Interviewer: What is the target?

Designer: A polysaccharide biosynthesis domain-containing protein from Neoptera, possibly just one domain of it.

Interviewer: And the site?

Designer: It spans strands with exposed hydrophobic side chains, neighbouring helices rich in charged residues, and nearby loops.

Interviewer: The target sequence is: MKILCSVDPKHLKLTPHDDLIYKSFREVFPNLSIAKLNEDEMKSPEGKNKWRPFCEQFKDIIEDYSMGTLLRADCTDEYSEQNSILATRIQFYAIELARNREGLNDLIRQKFKPKKLTKNS

The starting design, a 65-residue minibinder, is: MSEKEIAYELWKRLMELGEELFFGDDDDEEEDEEIEREFREIKRFLFKNEYPFRNFDEFKKFLNQ

What kind of evidence do we have?

Designer: All structures and binding changes here come from computation, not observation. Each variant is compared with the reference, the best design so far. Mutations are always in the binder, and the residues they contact are the target's.

Interviewer: What happens with Phe39 to Tyr and Arg54 to Leu?

Designer: Predicted affinity is lower. In helix 2, Phe39 rests against target Leu70, Ile85 and Leu86, while Tyr keeps only Leu86. Loop position 54 also loses backbone hydrogen bonds to target Thr69 and Leu70. Either loss could matter.

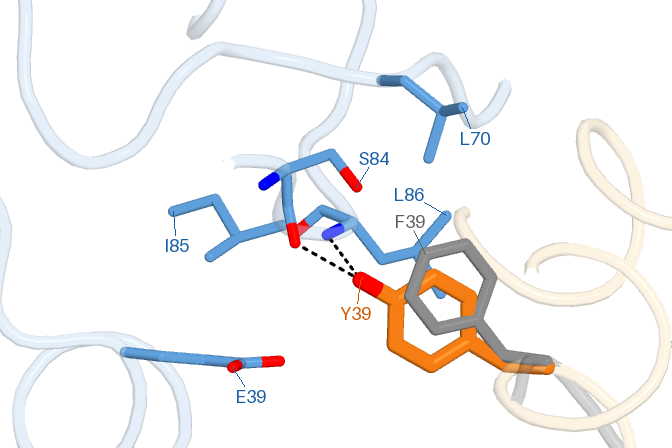
Phe39 to Tyr near target Leu70, Ile85 and Leu86, with the old side chain gray, the new one orange and target residues blue. Only one of the repeated predictions is pictured each time, with dashes for its possible hydrogen bonds; some don't hold up in repeat predictions, and the text doesn't count them.

Interviewer: And Phe39 to Tyr with Arg44 to Gln?

Designer: The modelled interface deteriorates. Tyr39 hydrogen-bonds to target Glu39 and the Leu86 backbone but leaves Leu70. Neutral Gln44 gives up the salt bridge to target Glu81. The new polar bonds apparently don't compensate.

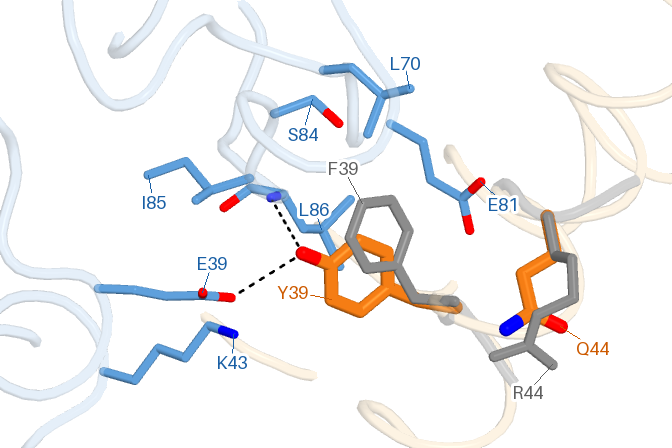
Phe39 to Tyr and Arg44 to Gln, with target Glu39, Leu70, Glu81 and Leu86.

Interviewer: Leu14 to Thr, Phe22 to Arg and Phe53 to Tyr?

Designer: That is expected to be a much weaker binder. In helix 1, Leu14 covers target Gly68, Thr69, Leu70 and Leu86, a patch the smaller Thr hardly reaches. Arg22 forms a salt bridge with target Glu56 but abandons Phe22's pocket among Lys43, Ala87, Thr88 and Gln91. Loop position 53 stays peripheral.

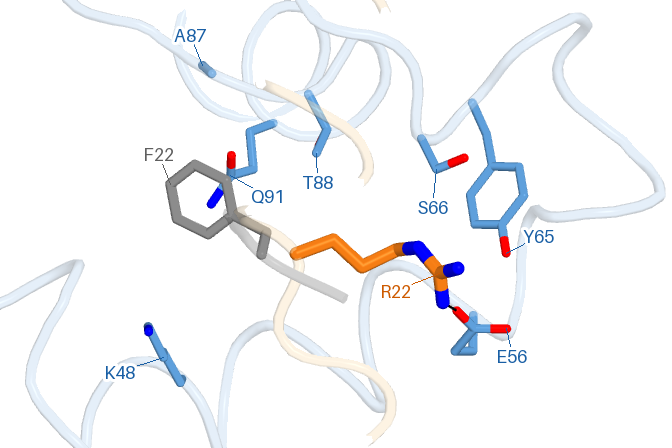
Phe22 to Arg, with target Glu56, Ala87, Thr88 and Gln91.

Interviewer: What about Leu14 to Tyr, Phe22 to Leu and Phe23 to Trp?

Designer: Predicted affinity is far lower. Tyr14 retains only target Leu70, and Leu22 loses Lys43 and Gln91. Phe23 lies against target Arg52, Cys55, Glu56, Tyr65, Ser66 and Thr88, whereas Trp loses Glu56, Tyr65 and Ser66. All three remain largely hydrophobic, so shape may be the problem.

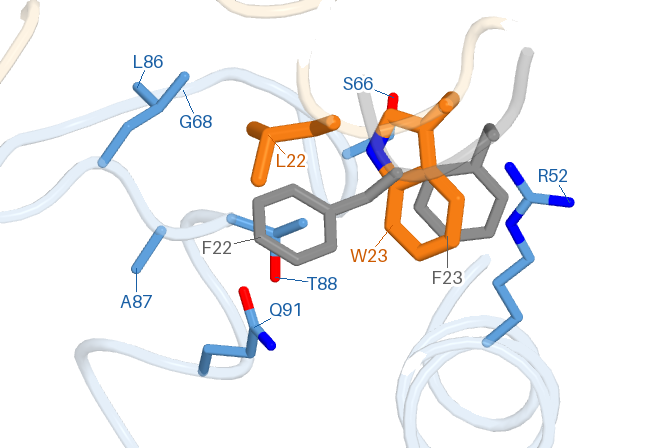
Phe22 to Leu and Phe23 to Trp, with target Arg52, Ser66, Thr88 and Gln91.

Interviewer: Leu21 to Ala with Phe39 to Gln?

Designer: This variant is inferior by the score. Ala21 keeps a backbone hydrogen bond to target Lys48 but no longer lies along Lys43 and Lys48, whose long carbon chains offer nonpolar surface. Polar Gln39 loses target Leu70 and Ile85.

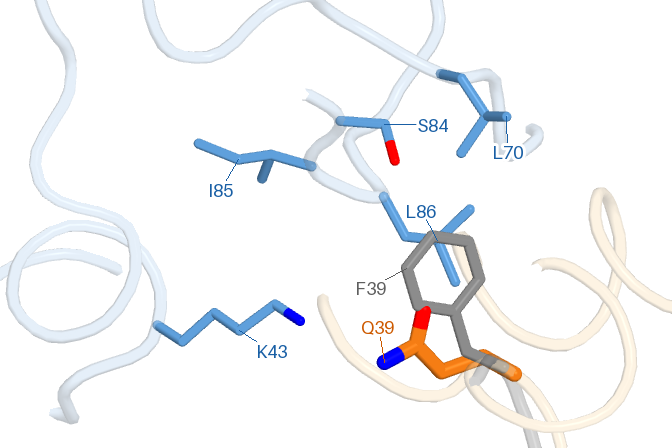
Phe39 to Gln beside target Leu70, Ile85 and Leu86.

Interviewer: Leu14 to Tyr with Leu21 to Gln?

Designer: The modelled interface deteriorates sharply. Tyr14 keeps Leu's partners and adds a backbone hydrogen bond to target Gly68, while Gln21 trades packing on Lys48 for Leu86. Binder Trp11 loses target Leu70, and binder Phe22 and Phe23 shed contacts too, so the bulky ring may be displacing its helix.

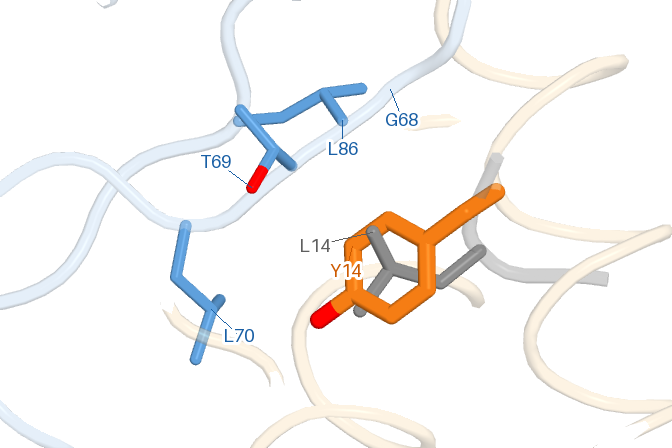
Leu14 to Tyr against target Gly68, Thr69, Leu70 and Leu86.

Interviewer: Phe23 to Asn and Lys43 to His?

Designer: Expect a weaker binder. Short, polar Asn only grazes the surface Phe23 covers. In helix 2, His43 adds contact with target Leu70 but lacks Lys's hydrogen bonds to the Glu81 and Ser84 backbone.

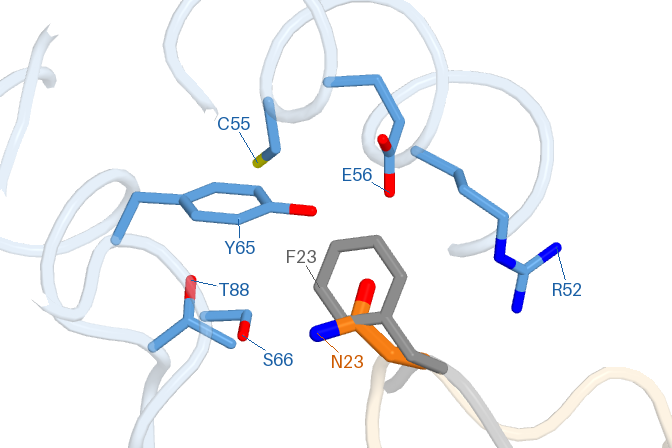
Phe23 to Asn, with target Arg52, Cys55, Glu56 and Tyr65.

Interviewer: Met15 to Tyr, Phe22 to Ser and Lys43 to Phe?

Designer: By the score, it is far inferior. Tyr15 keeps Met's contacts with target Met67 and Gly68 and adds a hydrogen bond to Asp64. But Ser22 nearly empties its pocket, and Phe43, despite broader packing, cannot donate Lys's hydrogen bonds. Those losses probably dominate.

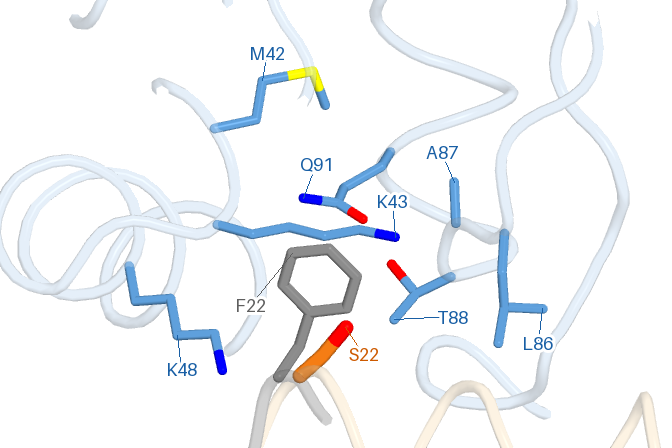
Phe22 to Ser, with target Lys43, Ala87, Thr88 and Gln91.

Interviewer: Leu21 to Tyr, Phe22 to Trp and Pro52 to Asn?

Designer: Predicted affinity is higher, and this becomes the reference, with all three mutations carried forward. Trp22 extends to target Met42, Lys48 and Trp51 and hydrogen-bonds to the Leu86 backbone, which Phe's ring cannot do. Tyr21 preserves Leu's contacts, and loop position 52 has no lasting contact either way. Trp is a plausible cause, though it isn't tested alone.

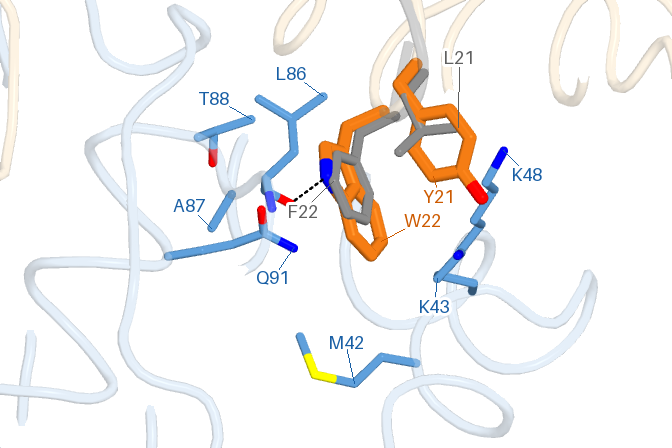
Phe22 to Trp and Leu21 to Tyr, with target Met42, Lys43, Lys48 and Leu86.

Interviewer: From there, Glu19 to Leu, Phe39 to Gln and Tyr51 to Val?

Designer: It is expected to be a far weaker binder, and it sits differently on the target. Leu19 loses both of Glu's hydrogen bonds to target Ser66 and moves toward Cys55, Glu56 and Tyr65. Gln39 bonds to target Lys43 but loses Leu70 and Ile85. Val51 merely brushes target Leu70. The shift makes blame hard to assign.

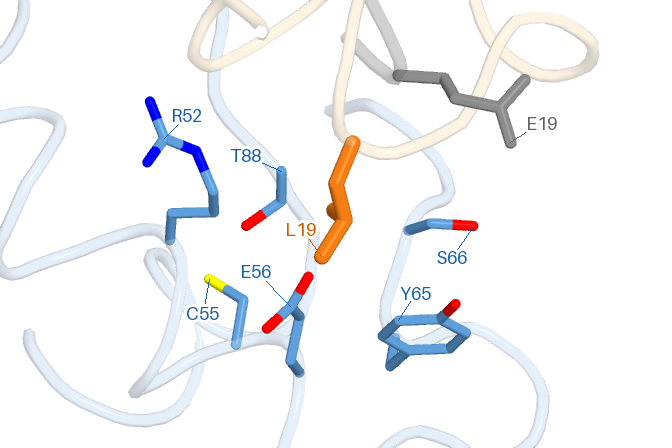
Glu19 to Leu near target Cys55, Glu56, Tyr65 and Ser66, with the old binder overlaid on the new pose.

Interviewer: Phe39 to Leu and Arg54 to Ile?

Designer: The modelled interface deteriorates. Leu39 touches only target Leu86, suggesting that hydrophobicity without Phe's reach is insufficient. Ile54 keeps Arg's packing on target Tyr79 and Phe92, but exchanges a backbone hydrogen bond with Leu70 for one with Thr69.

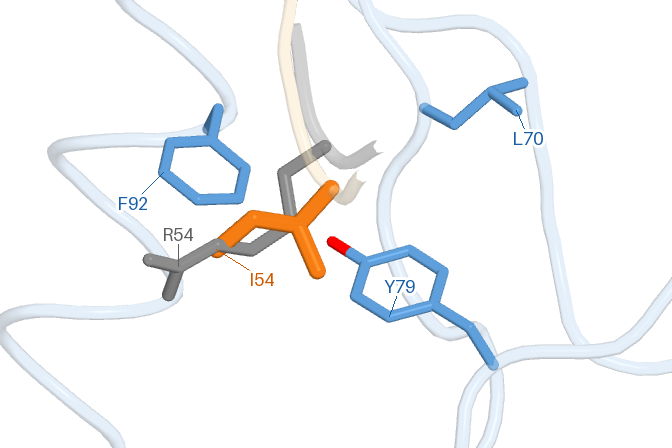
Arg54 to Ile beside target Leu70, Tyr79 and Phe92.

Interviewer: Lys43 to Val and Tyr51 to Ile?

Designer: Predicted affinity is lower. Val43 still touches target Glu81 but has no amino group to bond to the Glu81 and Ser84 backbone. Position 51 makes no persistent contact before or after, which points toward the lysine, though an effect on the binder's fold is possible.

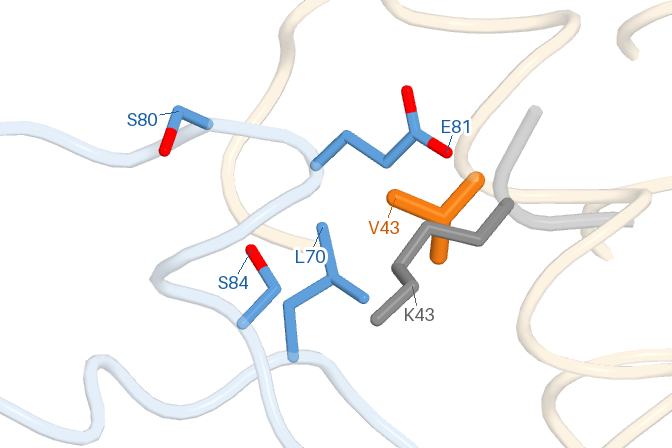
Lys43 to Val near target Glu81 and Ser84.

Interviewer: Leu14 to Phe, Phe23 to Met and Asn52 to Pro?

Designer: That variant is markedly inferior by the score. Phe14 keeps Leu's partners, Met23 loses target Arg52 and Thr88, and Pro52 stays off the target. Binder Arg54 also loses its backbone bond to target Leu70. These contacts don't readily explain so large a drop.

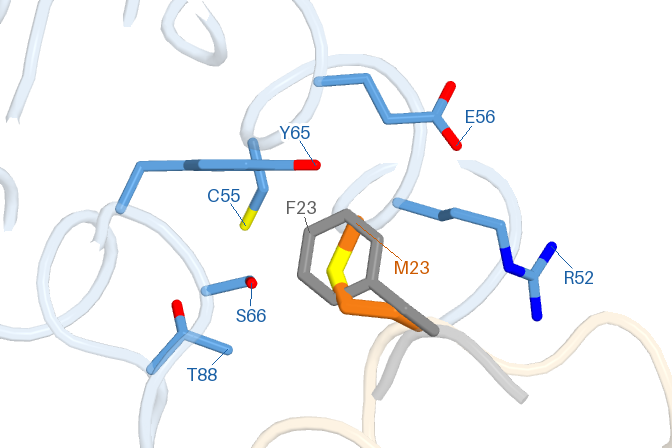
Phe23 to Met, with target Arg52, Cys55, Tyr65 and Thr88.

Interviewer: Trp22 to Ser with Arg54 to Ile?

Designer: This is expected to be a weaker binder. Ser22 retains only a backbone hydrogen bond to target Arg52, losing all of Trp's packing and its bond to Leu86. Ile54 keeps Arg's contacts and adds a backbone bond to target Thr69, so the vacated pocket is the likelier cause.

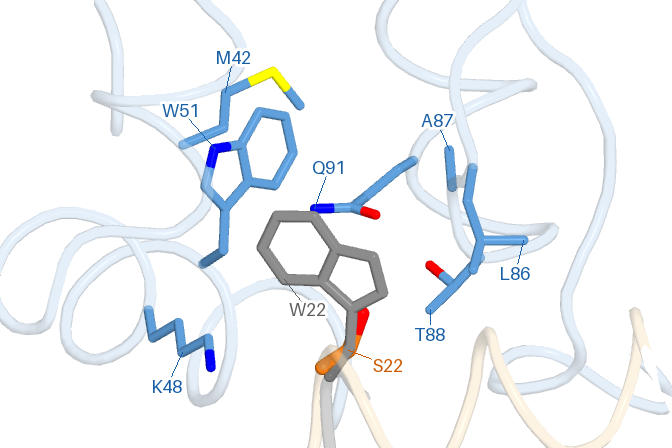
Trp22 to Ser, with target Met42, Trp51, Leu86 and Gln91.

Interviewer: Phe47 to Ile and Arg54 to Lys?

Designer: The modelled interface deteriorates. Phe47, in helix 2, spans target Leu70, Ser80, Glu81 and Ser84, while Ile reaches only Ser80. Lys54 preserves the charge but loses target Tyr79, and its backbone bond moves from Leu70 to Thr69.

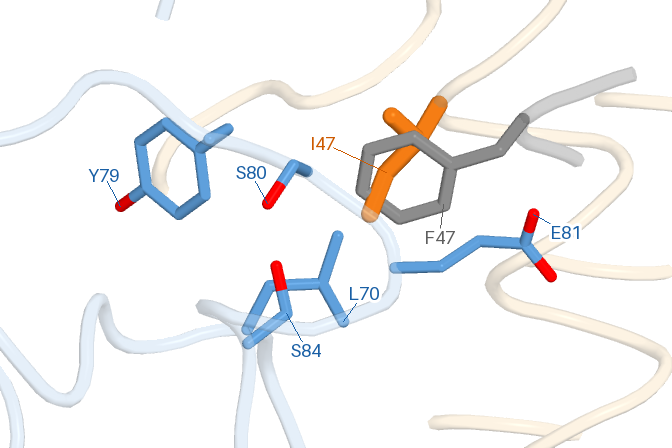
Phe47 to Ile near target Leu70, Ser80, Glu81 and Ser84.

Interviewer: Leu14 to Ala and Arg44 to Tyr?

Designer: Predicted affinity is much lower. Ala14 scarcely touches the strand patch, and Tyr44 forfeits the salt bridge to target Glu81, so a hydrophobic contact and a charge pair go together.

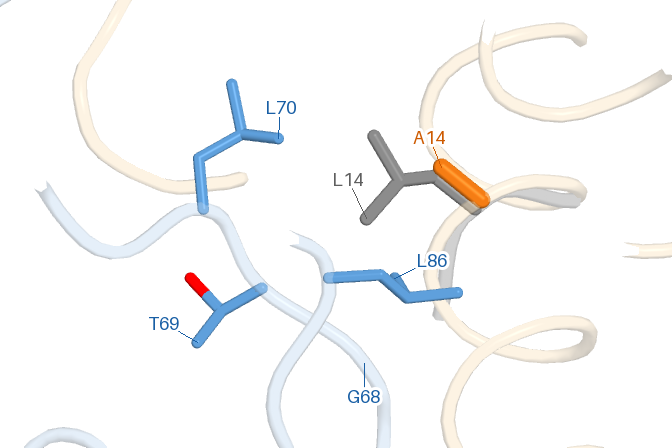
Leu14 to Ala facing target Gly68, Thr69, Leu70 and Leu86.

Interviewer: And Leu14 to Ala with Glu36 to Arg?

Designer: It is inferior by the score. Ala again leaves the patch uncovered, and reversing the charge at position 36, in helix 2, removes a salt bridge to target Lys43. Binder Tyr21 moves from target Lys48 toward Glu39, gaining contacts that may partly compensate.

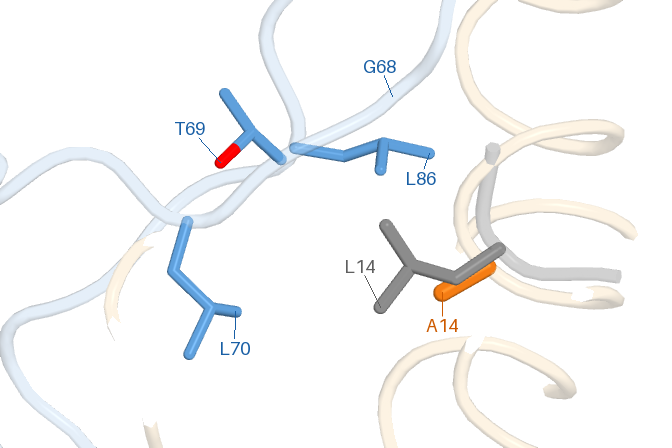
Leu14 to Ala, with target Gly68, Thr69, Leu70 and Leu86.

Interviewer: Leu14 to Tyr and Tyr21 to Phe?

Designer: The modelled interface deteriorates greatly. Phe21 keeps Tyr's contacts, and Tyr14 even adds hydrogen bonds to the target Thr69 and Leu70 backbone. Yet binder Trp11 loses target Leu70, as in every Tyr14 variant. Crowding is a reasonable inference.

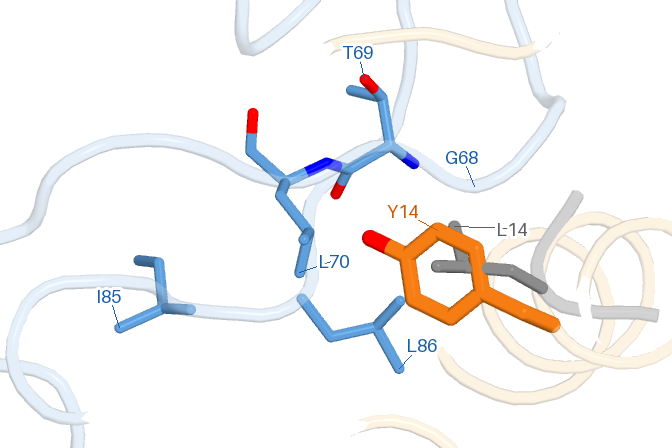
Leu14 to Tyr among target Gly68, Thr69, Leu70 and Leu86.

Interviewer: Glu19 to His and Phe23 to Met?

Designer: This is expected to be a stronger binder, and both mutations enter the reference. His19 preserves the hydrogen bonds to target Ser66 and contact with Met67. Flexible Met23 keeps all of Phe's partners except Thr88, and binder Trp22 gains a hydrogen bond to target Gln91. Removing a negative charge near target Glu56 might help, but neither mutation is isolated. Met23's earlier poor showing may reflect its companion mutations.

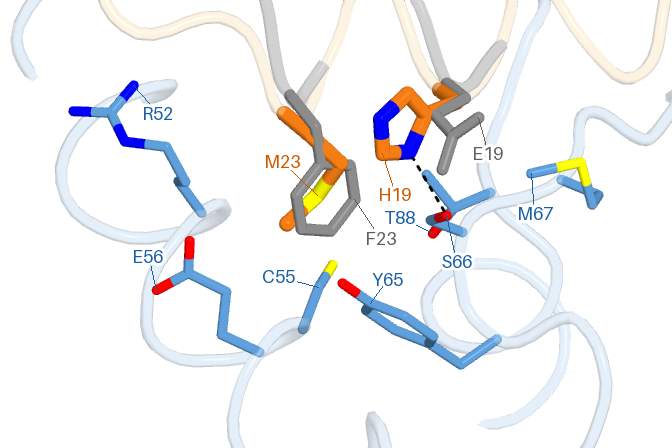
Phe23 to Met and Glu19 to His, with target Arg52, Glu56, Ser66 and Met67.

Interviewer: Which design is best overall?

Designer: That one, with predicted affinity far higher than at the start and a confidently modelled interface. It carries Glu19 to His, Leu21 to Tyr, Phe22 to Trp, Phe23 to Met and Pro52 to Asn.

Its sequence is: MSEKEIAYELWKRLMELGHEYWMGDDDDEEEDEEIEREFREIKRFLFKNEYNFRNFDEFKKFLNQ

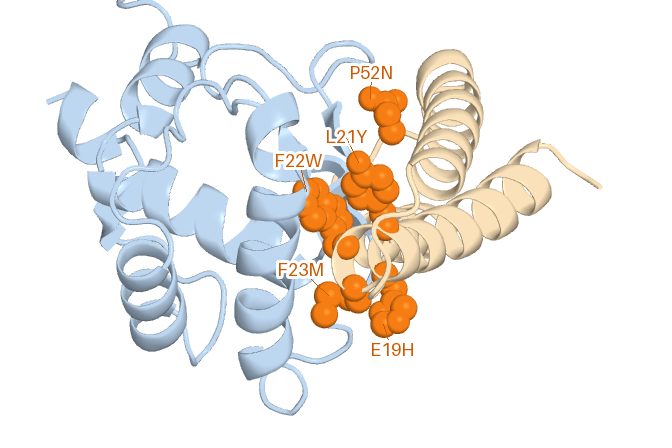
The final complex, with the target pale blue, the binder pale orange and side chains that differ from the start as orange spheres.

Interviewer: What does this target want from a binder?

Designer: The predictions favor close-fitting hydrophobic side chains over the target's Leu70 and Leu86 strands, namely binder Leu14, Phe39 and Phe47, supported by Trp11. They favor Trp22 in the pocket by target Trp51 and Gln91, flanked by Tyr21 along the target's lysines and Met23 against Cys55 and Tyr65. Around these, they favor a residue at binder position 19 that can hydrogen-bond to target Ser66, binder Lys43 bonding to the target backbone, and binder Arg54 against target Tyr79 and Phe92.

Because mutations come in groups, each preference is an inference. Still, the predictions argue against shrinking or enlarging Leu14, replacing Phe39, putting small or polar residues at 22 and 23, and giving up good packing for an extra hydrogen bond or salt bridge.